# Substitutions in an antibody Fv against a DUF5659 protein

The target is a DUF5659 domain-containing protein from the bacterial candidate phyla, and the sequence here may be just one domain of it.

Target sequence: MDQNKYATTSLALAAAIQLASKSKLLAVEKISSKQSSFVFTETPDLPEIVEKFFKKELLLDAFSYFETLRYIKARLYQEGSEDHG

Starting Fv: VH: QVQLVQSGAEVKKPGASVKVSCRASGYTFDDSFDSWVRQAPGQGLEWMGWIVPFLDMTDYSQKLQGRVTMTTDTSTNTVYMELRTLQSDDTAVYYCARYMFPKKKKKKPTYPDVWGQGTTVTVSS VL: DVVMTQSPLSLPVTLGQPASISCRSSQSLLNPNGNLALNWFQQGPGQSPRRLIYKTSNRASGVPDRFSGSGSGTDFTLKISRVEAEDVGVYYCMQMAKPSFTFGGGTKVEIK

Predicted starting complex, target first:
Amino acid sequence: MDQNKYATTSLALAAAIQLASKSKLLAVEKISSKQSSFVFTETPDLPEIVEKFFKKELLLDAFSYFETLRYIKARLYQEGSEDHG
Amino acid sequence: QVQLVQSGAEVKKPGASVKVSCRASGYTFDDSFDSWVRQAPGQGLEWMGWIVPFLDMTDYSQKLQGRVTMTTDTSTNTVYMELRTLQSDDTAVYYCARYMFPKKKKKKPTYPDVWGQGTTVTVSS
Amino acid sequence: DVVMTQSPLSLPVTLGQPASISCRSSQSLLNPNGNLALNWFQQGPGQSPRRLIYKTSNRASGVPDRFSGSGSGTDFTLKISRVEAEDVGVYYCMQMAKPSFTFGGGTKVEIK
């Protein structure tokens, strides 16, 4: 259960996962000097959320989505200075 | 007290472009996003798109995709909306709106909104 | 696009009496976390719009508590418990769940 992870480099998808799914953000991992990966717990609802996101069928409250994007982006700057696994 | 002041009315011919500015004045939160809404004479409201300057993100209505561009100048706290290849049915009042996020987490955030006064764009041959 | 249908188109109301405006979406607005991204806006004569309600039932800042919103799935209602003269104008619902975001056609509230 806690061994499965889902990772994405997309800020937009990370915010959608954070807002819409039961998954939790575990870490922001630096892949290179210019790119980070957002690592989430894999949960049963996650495949459907990801599929709907890419099909542009995912329903998200716009205010909540942008507030979540702001939160995820802020986490990126924090994890860039510290590594929390 | 944030105010949004839009540029003045425009008269254009079909095929031209228009660029409307929307400048914030007064005190404001930096964490915000802007939306553009238009209203043809005697008609309802139509969402055109939004811009999230802090995230360098834009999204446009499917109807206007390819003809509209929204940009920002953060040094002057101004958002621009440009609509290209104008036709007569683009005649409308164009509104900008700014939605603000609280800096501190609140249990019931309200997301205050401020609207510009509107800019009349008339497209006629 | 999600089509938003409002009724009635025109709503003459007596001062002090309640008013009710309906809005229906062509598809459910329920998002995965249980919220319904339906907003209500008011536009007074010659004025810019302002938001009254977000997420179906939450009043925006500075909106009097005589305004309330409710709904589920595809059916939404804005209520004014006691209409005042300043409530005259056109009311719009707007879904903000799926781009392109869309407004209803409007309901004109006027004092009879």

The site comprises a loop carrying L58, L59, L60 and D61, the helix that follows from A62 to K73, and the nearby helical residues L19 and A20. Antibody residues are always marked VH or VL and numbered sequentially along each chain; unmarked residues belong to the target. All structures and outcomes here are computed, not measured. Each mutant is made from, and compared with, the best design so far, called the parent.

## Mutant 1

What does VL A97I, in CDR-L3, do?

Prediction: It ranks worse and is dropped. VL A97 lies against L59 and forms a backbone hydrogen bond with L60, whereas the mutant cannot be placed reliably on the target. A branched side chain may crowd this close approach of backbones.

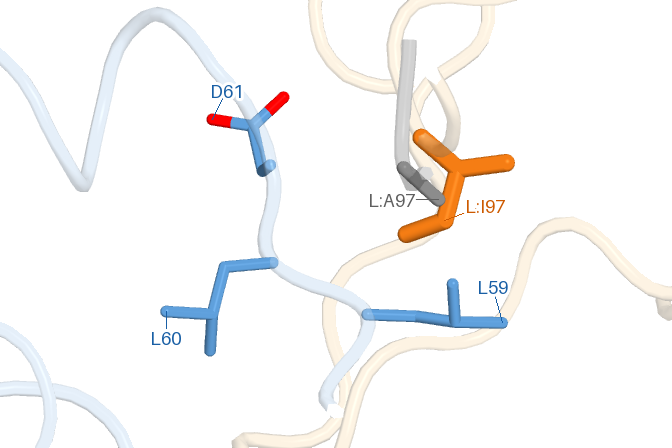
VL A97I beside L59, L60 and D61, with the old side chain gray, the new one orange and target residues blue. Here and below, any dashes link polar atoms that lie close in one sampled model; the discussion ignores those that don't recur across predictions.

## Mutant 2

How does VL N31A, in CDR-L1, fare?

Prediction: It is expected to help, and this mutant becomes the parent. Asparagine and alanine both rest against L59, so that contact does not explain the gain. A small nonpolar group may simply suit the leucine better than an amide does.

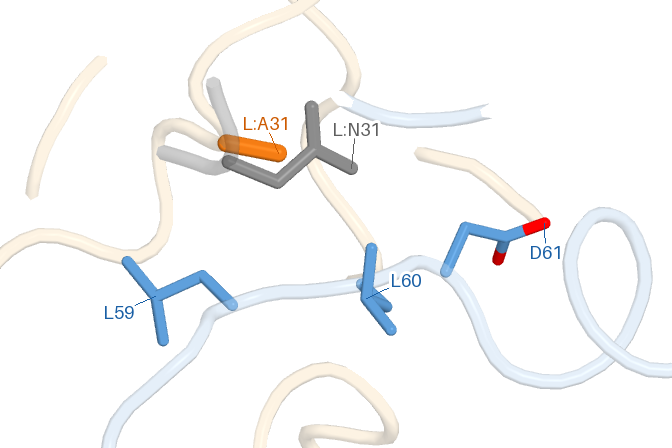
VL N31A with L59, L60 and D61.

## Mutant 3

What follows from combining VH F33V, VH W50M, VL N33Y and VL K55R?

Prediction: The set is predicted to impair binding severely, so the parent stays. No dependable complex emerges. In the parent, VH F33 meets F63 and F66, VH W50 meets F66, VL N33 hydrogen-bonds to the L19 backbone, and VL K55 touches D61. Removing aromatic rings around F66 is a plausible cost, but no substitution is isolated.

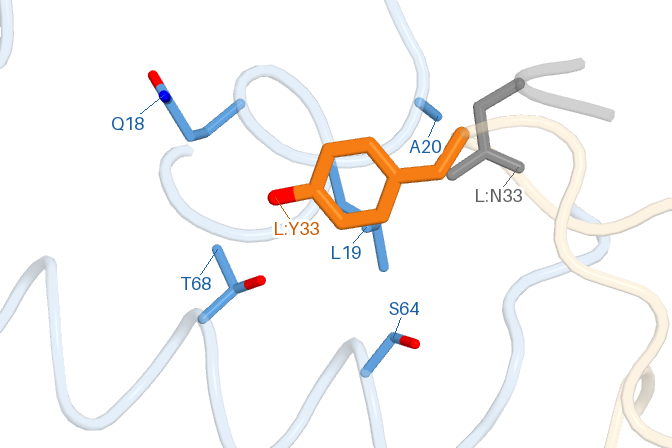
VL N33Y, overlaid on the parent's pose, near Q18, L19 and A20.

## Mutant 4

How do VH Y99L, VH P109L, VL Y54F and VL K55R perform together?

Prediction: They rank far worse and are discarded. VL R55 gains a salt bridge to D61 and a hydrogen bond to S64, and framework residue VL F54 now grazes F63. In CDR-H3, however, VH L99 only brushes F63, where tyrosine sat firmly, and VH L109 loses proline's faint contact with E67. The salt bridge from VH D31 to R70 also goes. Losses along the helix may outweigh the new polar bonds.

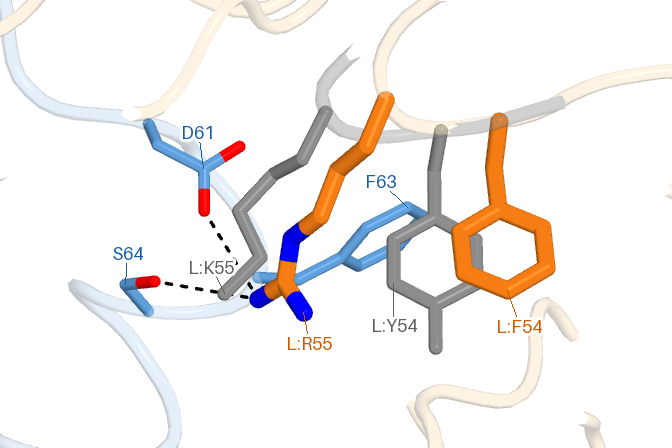
VL K55R and VL Y54F with D61, F63 and S64.

## Mutant 5

What is the effect of VL A97F alone?

Prediction: It is predicted to be highly damaging and is not kept. The ring lies against L59 and L60, but the backbone hydrogen bond to L60 disappears, as does the contact of VL A31 with L59. As with isoleucine, bulk here probably holds the backbones apart.

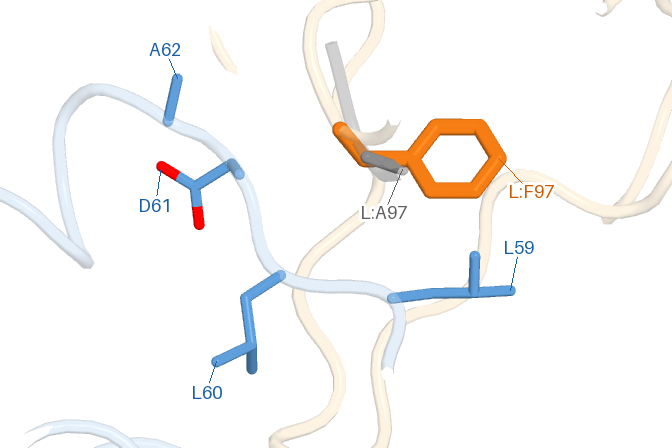
VL A97F alongside L59, L60, D61 and A62.

## Mutant 6

Does VL L29F, in CDR-L1, make a difference?

Prediction: It ranks far worse, leaving the parent in place. VL L29 only grazes L59, yet the mutant has no trustworthy bound arrangement. So slight a contact explains little; the leucine may instead support the shape of its own loop.

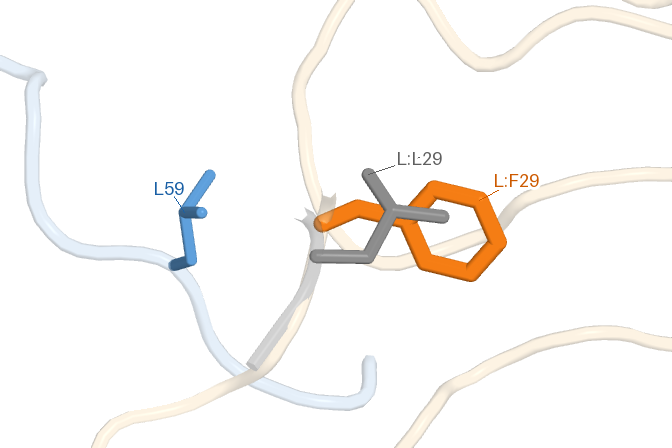
VL L29F near L59.

## Mutant 7

What happens with VL N35A, VL A37L, VL Y54W and VL K55E?

Prediction: The combination is expected to hurt greatly and is rejected. VL A35 gives up asparagine's contact with D61, and VL E55 puts a negative charge beside that aspartate, where lysine offered a positive one. VL L37 reaches beyond D61 to L59 and L60, while VL A97 loses its backbone bond. VL W54, like the tyrosine, makes no lasting contact. Repulsion and crowding could both contribute.

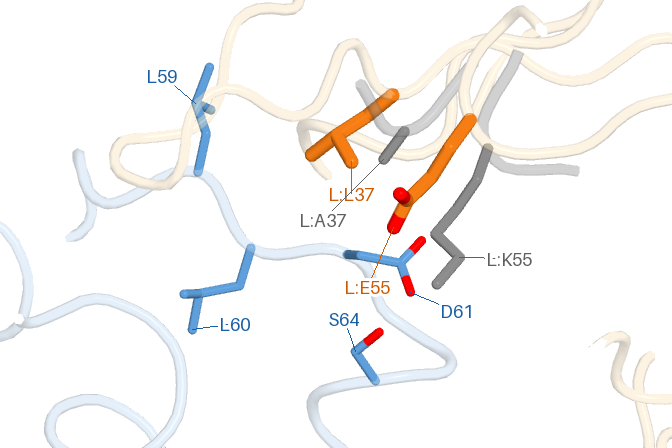
VL A37L and VL K55E with L59, L60, D61 and S64.

## Mutant 8

Where does a mutant with VH Y99N, VL L30I, VL N33T and VL K98R rank?

Prediction: It is far inferior by the score and is set aside. VH N99 keeps little of tyrosine's contact with F63, and VL T33 touches L19 without the former hydrogen bond. VL R98 retains L59 but leaves E57, while VL I30 skims L59 as leucine did. Any of the losses might matter.

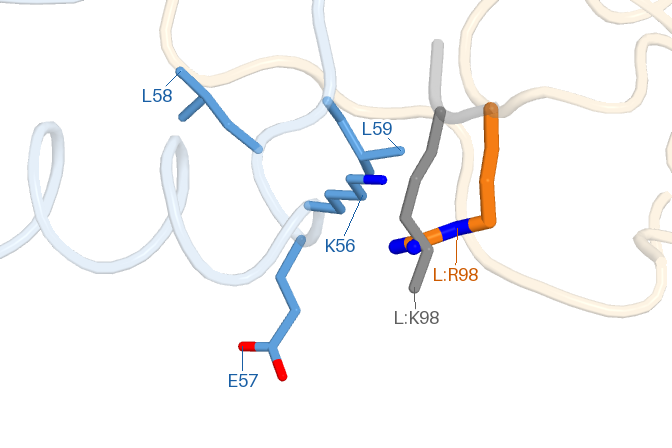
VL K98R beside K56, E57, L58 and L59.

## Mutant 9

What comes of VH L55I, VH F101M, VL L29F and VL L30R?

Prediction: Together they are predicted to impair binding sharply, and the parent stands. VH I55 keeps L69 but trades K73 for L11, and VH M101 meets F66, E67 and R70 just as phenylalanine did. Both VL positions remain at the fringe of L59, but VL A31 and VL P32 lose L59 and L58, respectively. VL L29F, costly alone, could be enough to explain the drop.

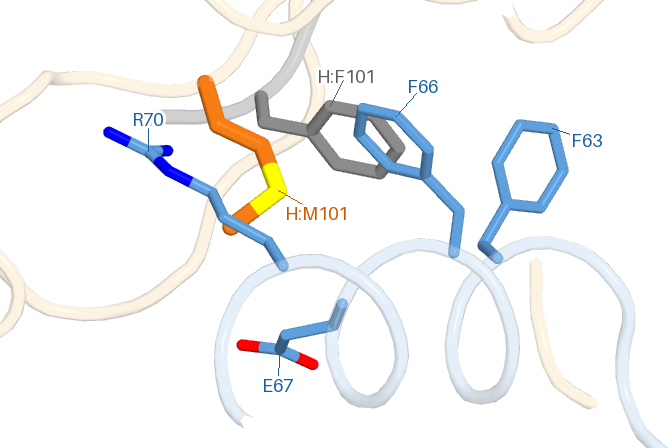
VH F101M with F63, F66, E67 and R70.

## Mutant 10

How does VL A37N, in CDR-L1, compare with the parent?

Prediction: It ranks far worse and is dropped. VL A37 sits against D61, and with asparagine the Fv's placement becomes uncertain. The space beside D61 may be too tight for an amide.

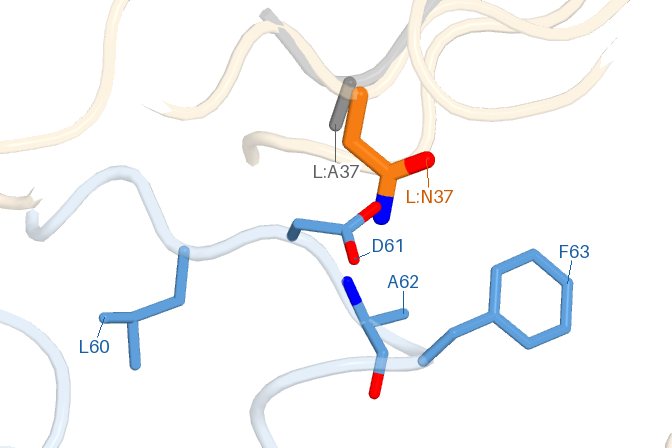
VL A37N, overlaid on the parent's pose, with L60, D61, A62 and F63.

## Mutant 11

What do VH M57S, VL A31V, VL A97L and VL K98V do jointly?

Prediction: They are expected to hurt badly, and none is kept. In the parent, VH M57 touches L69, while the VL residues engage E57, L59 and the L60 backbone. The mutant yields no reliable complex to compare. Enlarging VL A97 is a reasonable suspect, given mutants 1 and 5.

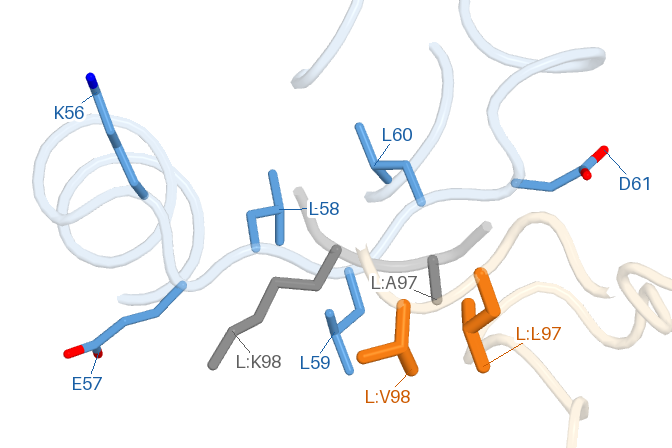
VL A97L and VL K98V along the target loop from K56 to D61.

## Mutant 12

What results from VL L29S?

Prediction: Serine is predicted to be very damaging, so leucine stays. The parent's glancing contact with L59 gives way to an uncertain binding mode. Since larger and smaller replacements both fare poorly, CDR-L1 may depend on leucine's particular hydrophobic shape.

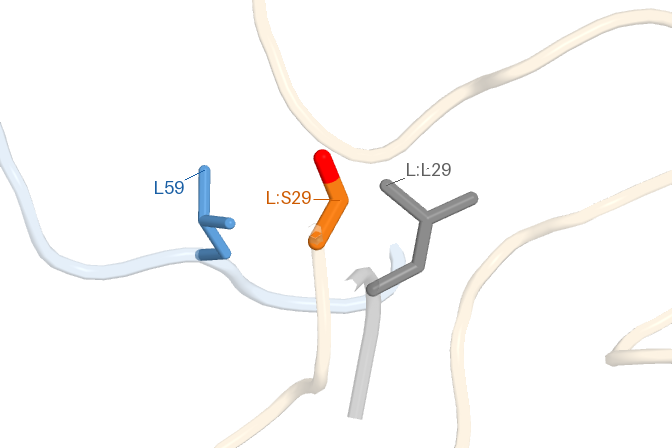
VL L29S near L59.

## Mutant 13

How does the set VH D31S, VH W50M, VH V52I and VL L29F fare?

Prediction: It ranks far worse and is discarded. The mutant cannot be positioned with confidence. Serine cannot reproduce the salt bridge from VH D31 to R70, and the CDR-H2 residues VH W50 and VH V52 both border F66 in the parent. With VL L29F also present, the cost of the VH substitutions is unknown.

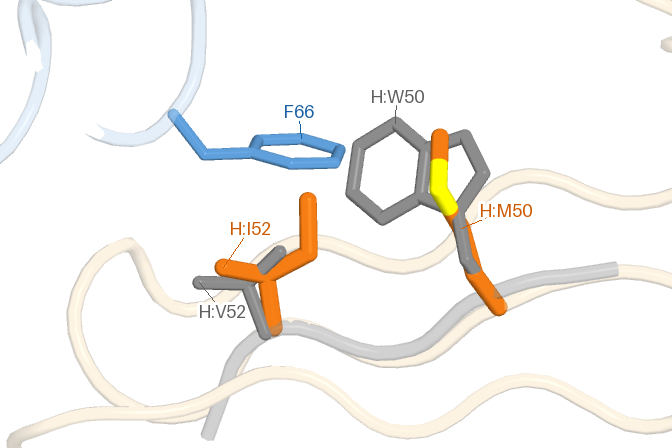
VH W50M and VH V52I, overlaid on the parent's pose, beside F66.

## Mutant 14

What does VL K98H, in CDR-L3, change?

Prediction: The mutant is far inferior by the score, and lysine remains. Lysine lies along E57 and L59, whereas histidine reaches only L59. VL A31 also parts from L59 and VL K55 from D61, although VL N35 gains a hydrogen bond to D61. The shorter, mostly neutral ring may unsettle how VL sits on the loop.

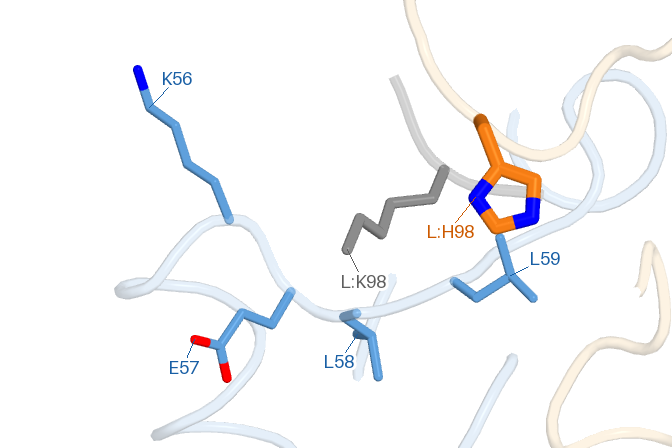
VL K98H with K56, E57, L58 and L59.

## Mutant 15

What is the effect of VH V52L, VH Y111E, VH D113V and VL A37S?

Prediction: The set is predicted to improve binding and is carried forward. VL S37 stays against D61 and adds a hydrogen bond, while VL K55 gains a salt bridge there. VH L52 keeps valine's contact with F66, and neither VH D113 nor VH V113 steadily touches the target. VH E111 still meets F63, but loses tyrosine's hydrogen bond to E67 and brings a like charge near D61. The new bonds to D61 may outweigh these drawbacks, though no substitution can be credited alone.

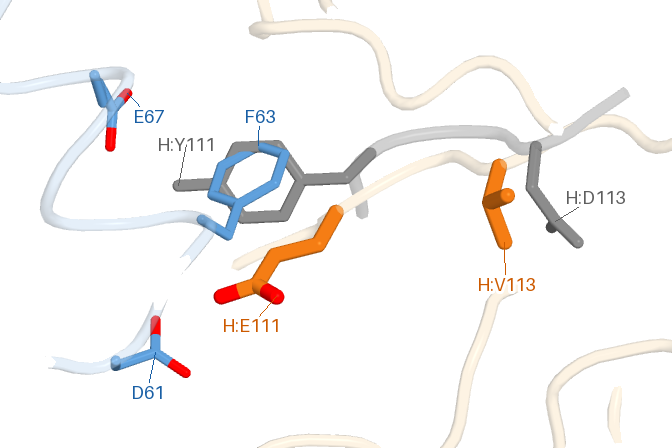
VH Y111E and VH D113V with D61, F63 and E67.

## What this target wants from a binder

Mutant 15 is the best design overall. It carries VH V52L, VH Y111E, VH D113V, VL N31A and VL A37S, ranks far better than the start, and has a confidently predicted interface.

Final Fv: VH: QVQLVQSGAEVKKPGASVKVSCRASGYTFDDSFDSWVRQAPGQGLEWMGWILPFLDMTDYSQKLQGRVTMTTDTSTNTVYMELRTLQSDDTAVYYCARYMFPKKKKKKPTEPVVWGQGTTVTVSS VL: DVVMTQSPLSLPVTLGQPASISCRSSQSLLAPNGNLSLNWFQQGPGQSPRRLIYKTSNRASGVPDRFSGSGSGTDFTLKISRVEAEDVGVYYCMQMAKPSFTFGGGTKVEIK

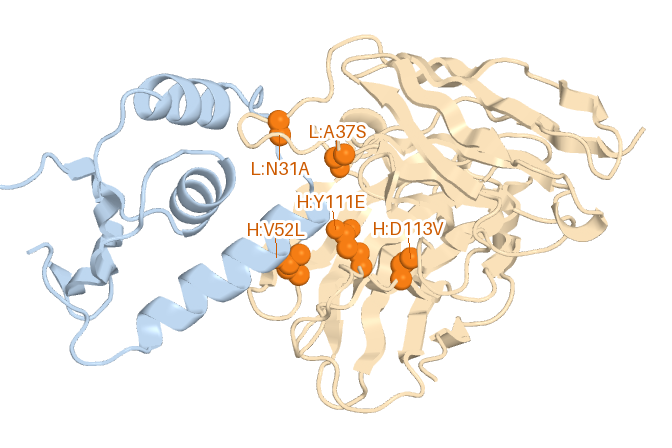
The final complex, with the target pale blue, the binder pale orange and side chains that differ from the start as orange spheres.

Along the helix, the predictions favor aromatic and aliphatic cover: VH F33, VH W50, VH L52, VH Y99 and VH F101 around F63 and F66, with VH L55 and VH M57 at L69. The acidic VH D31 pairs with R70. These positions change only in combinations, so their individual importance is inferred.

Along the loop, the predictions favor small residues and a close fit: VL A31 against L59, and VL A97 and VL M96 bonding backbone to backbone with L60 and A62. D61 appears best served by a small hydrogen-bond donor, VL S37, and a positive charge, VL K55. VL L29 and VL K98 are best left alone, and VL N33 supplies a hydrogen bond to L19.

The clearest things to avoid are bulk in place of VL A97, asparagine at VL position 37, histidine in place of VL K98, and phenylalanine or serine in place of VL L29. Less certainly, the predictions disfavor reversing the charge of VL K55 or removing the rings of VH F33, VH W50 and VH Y99.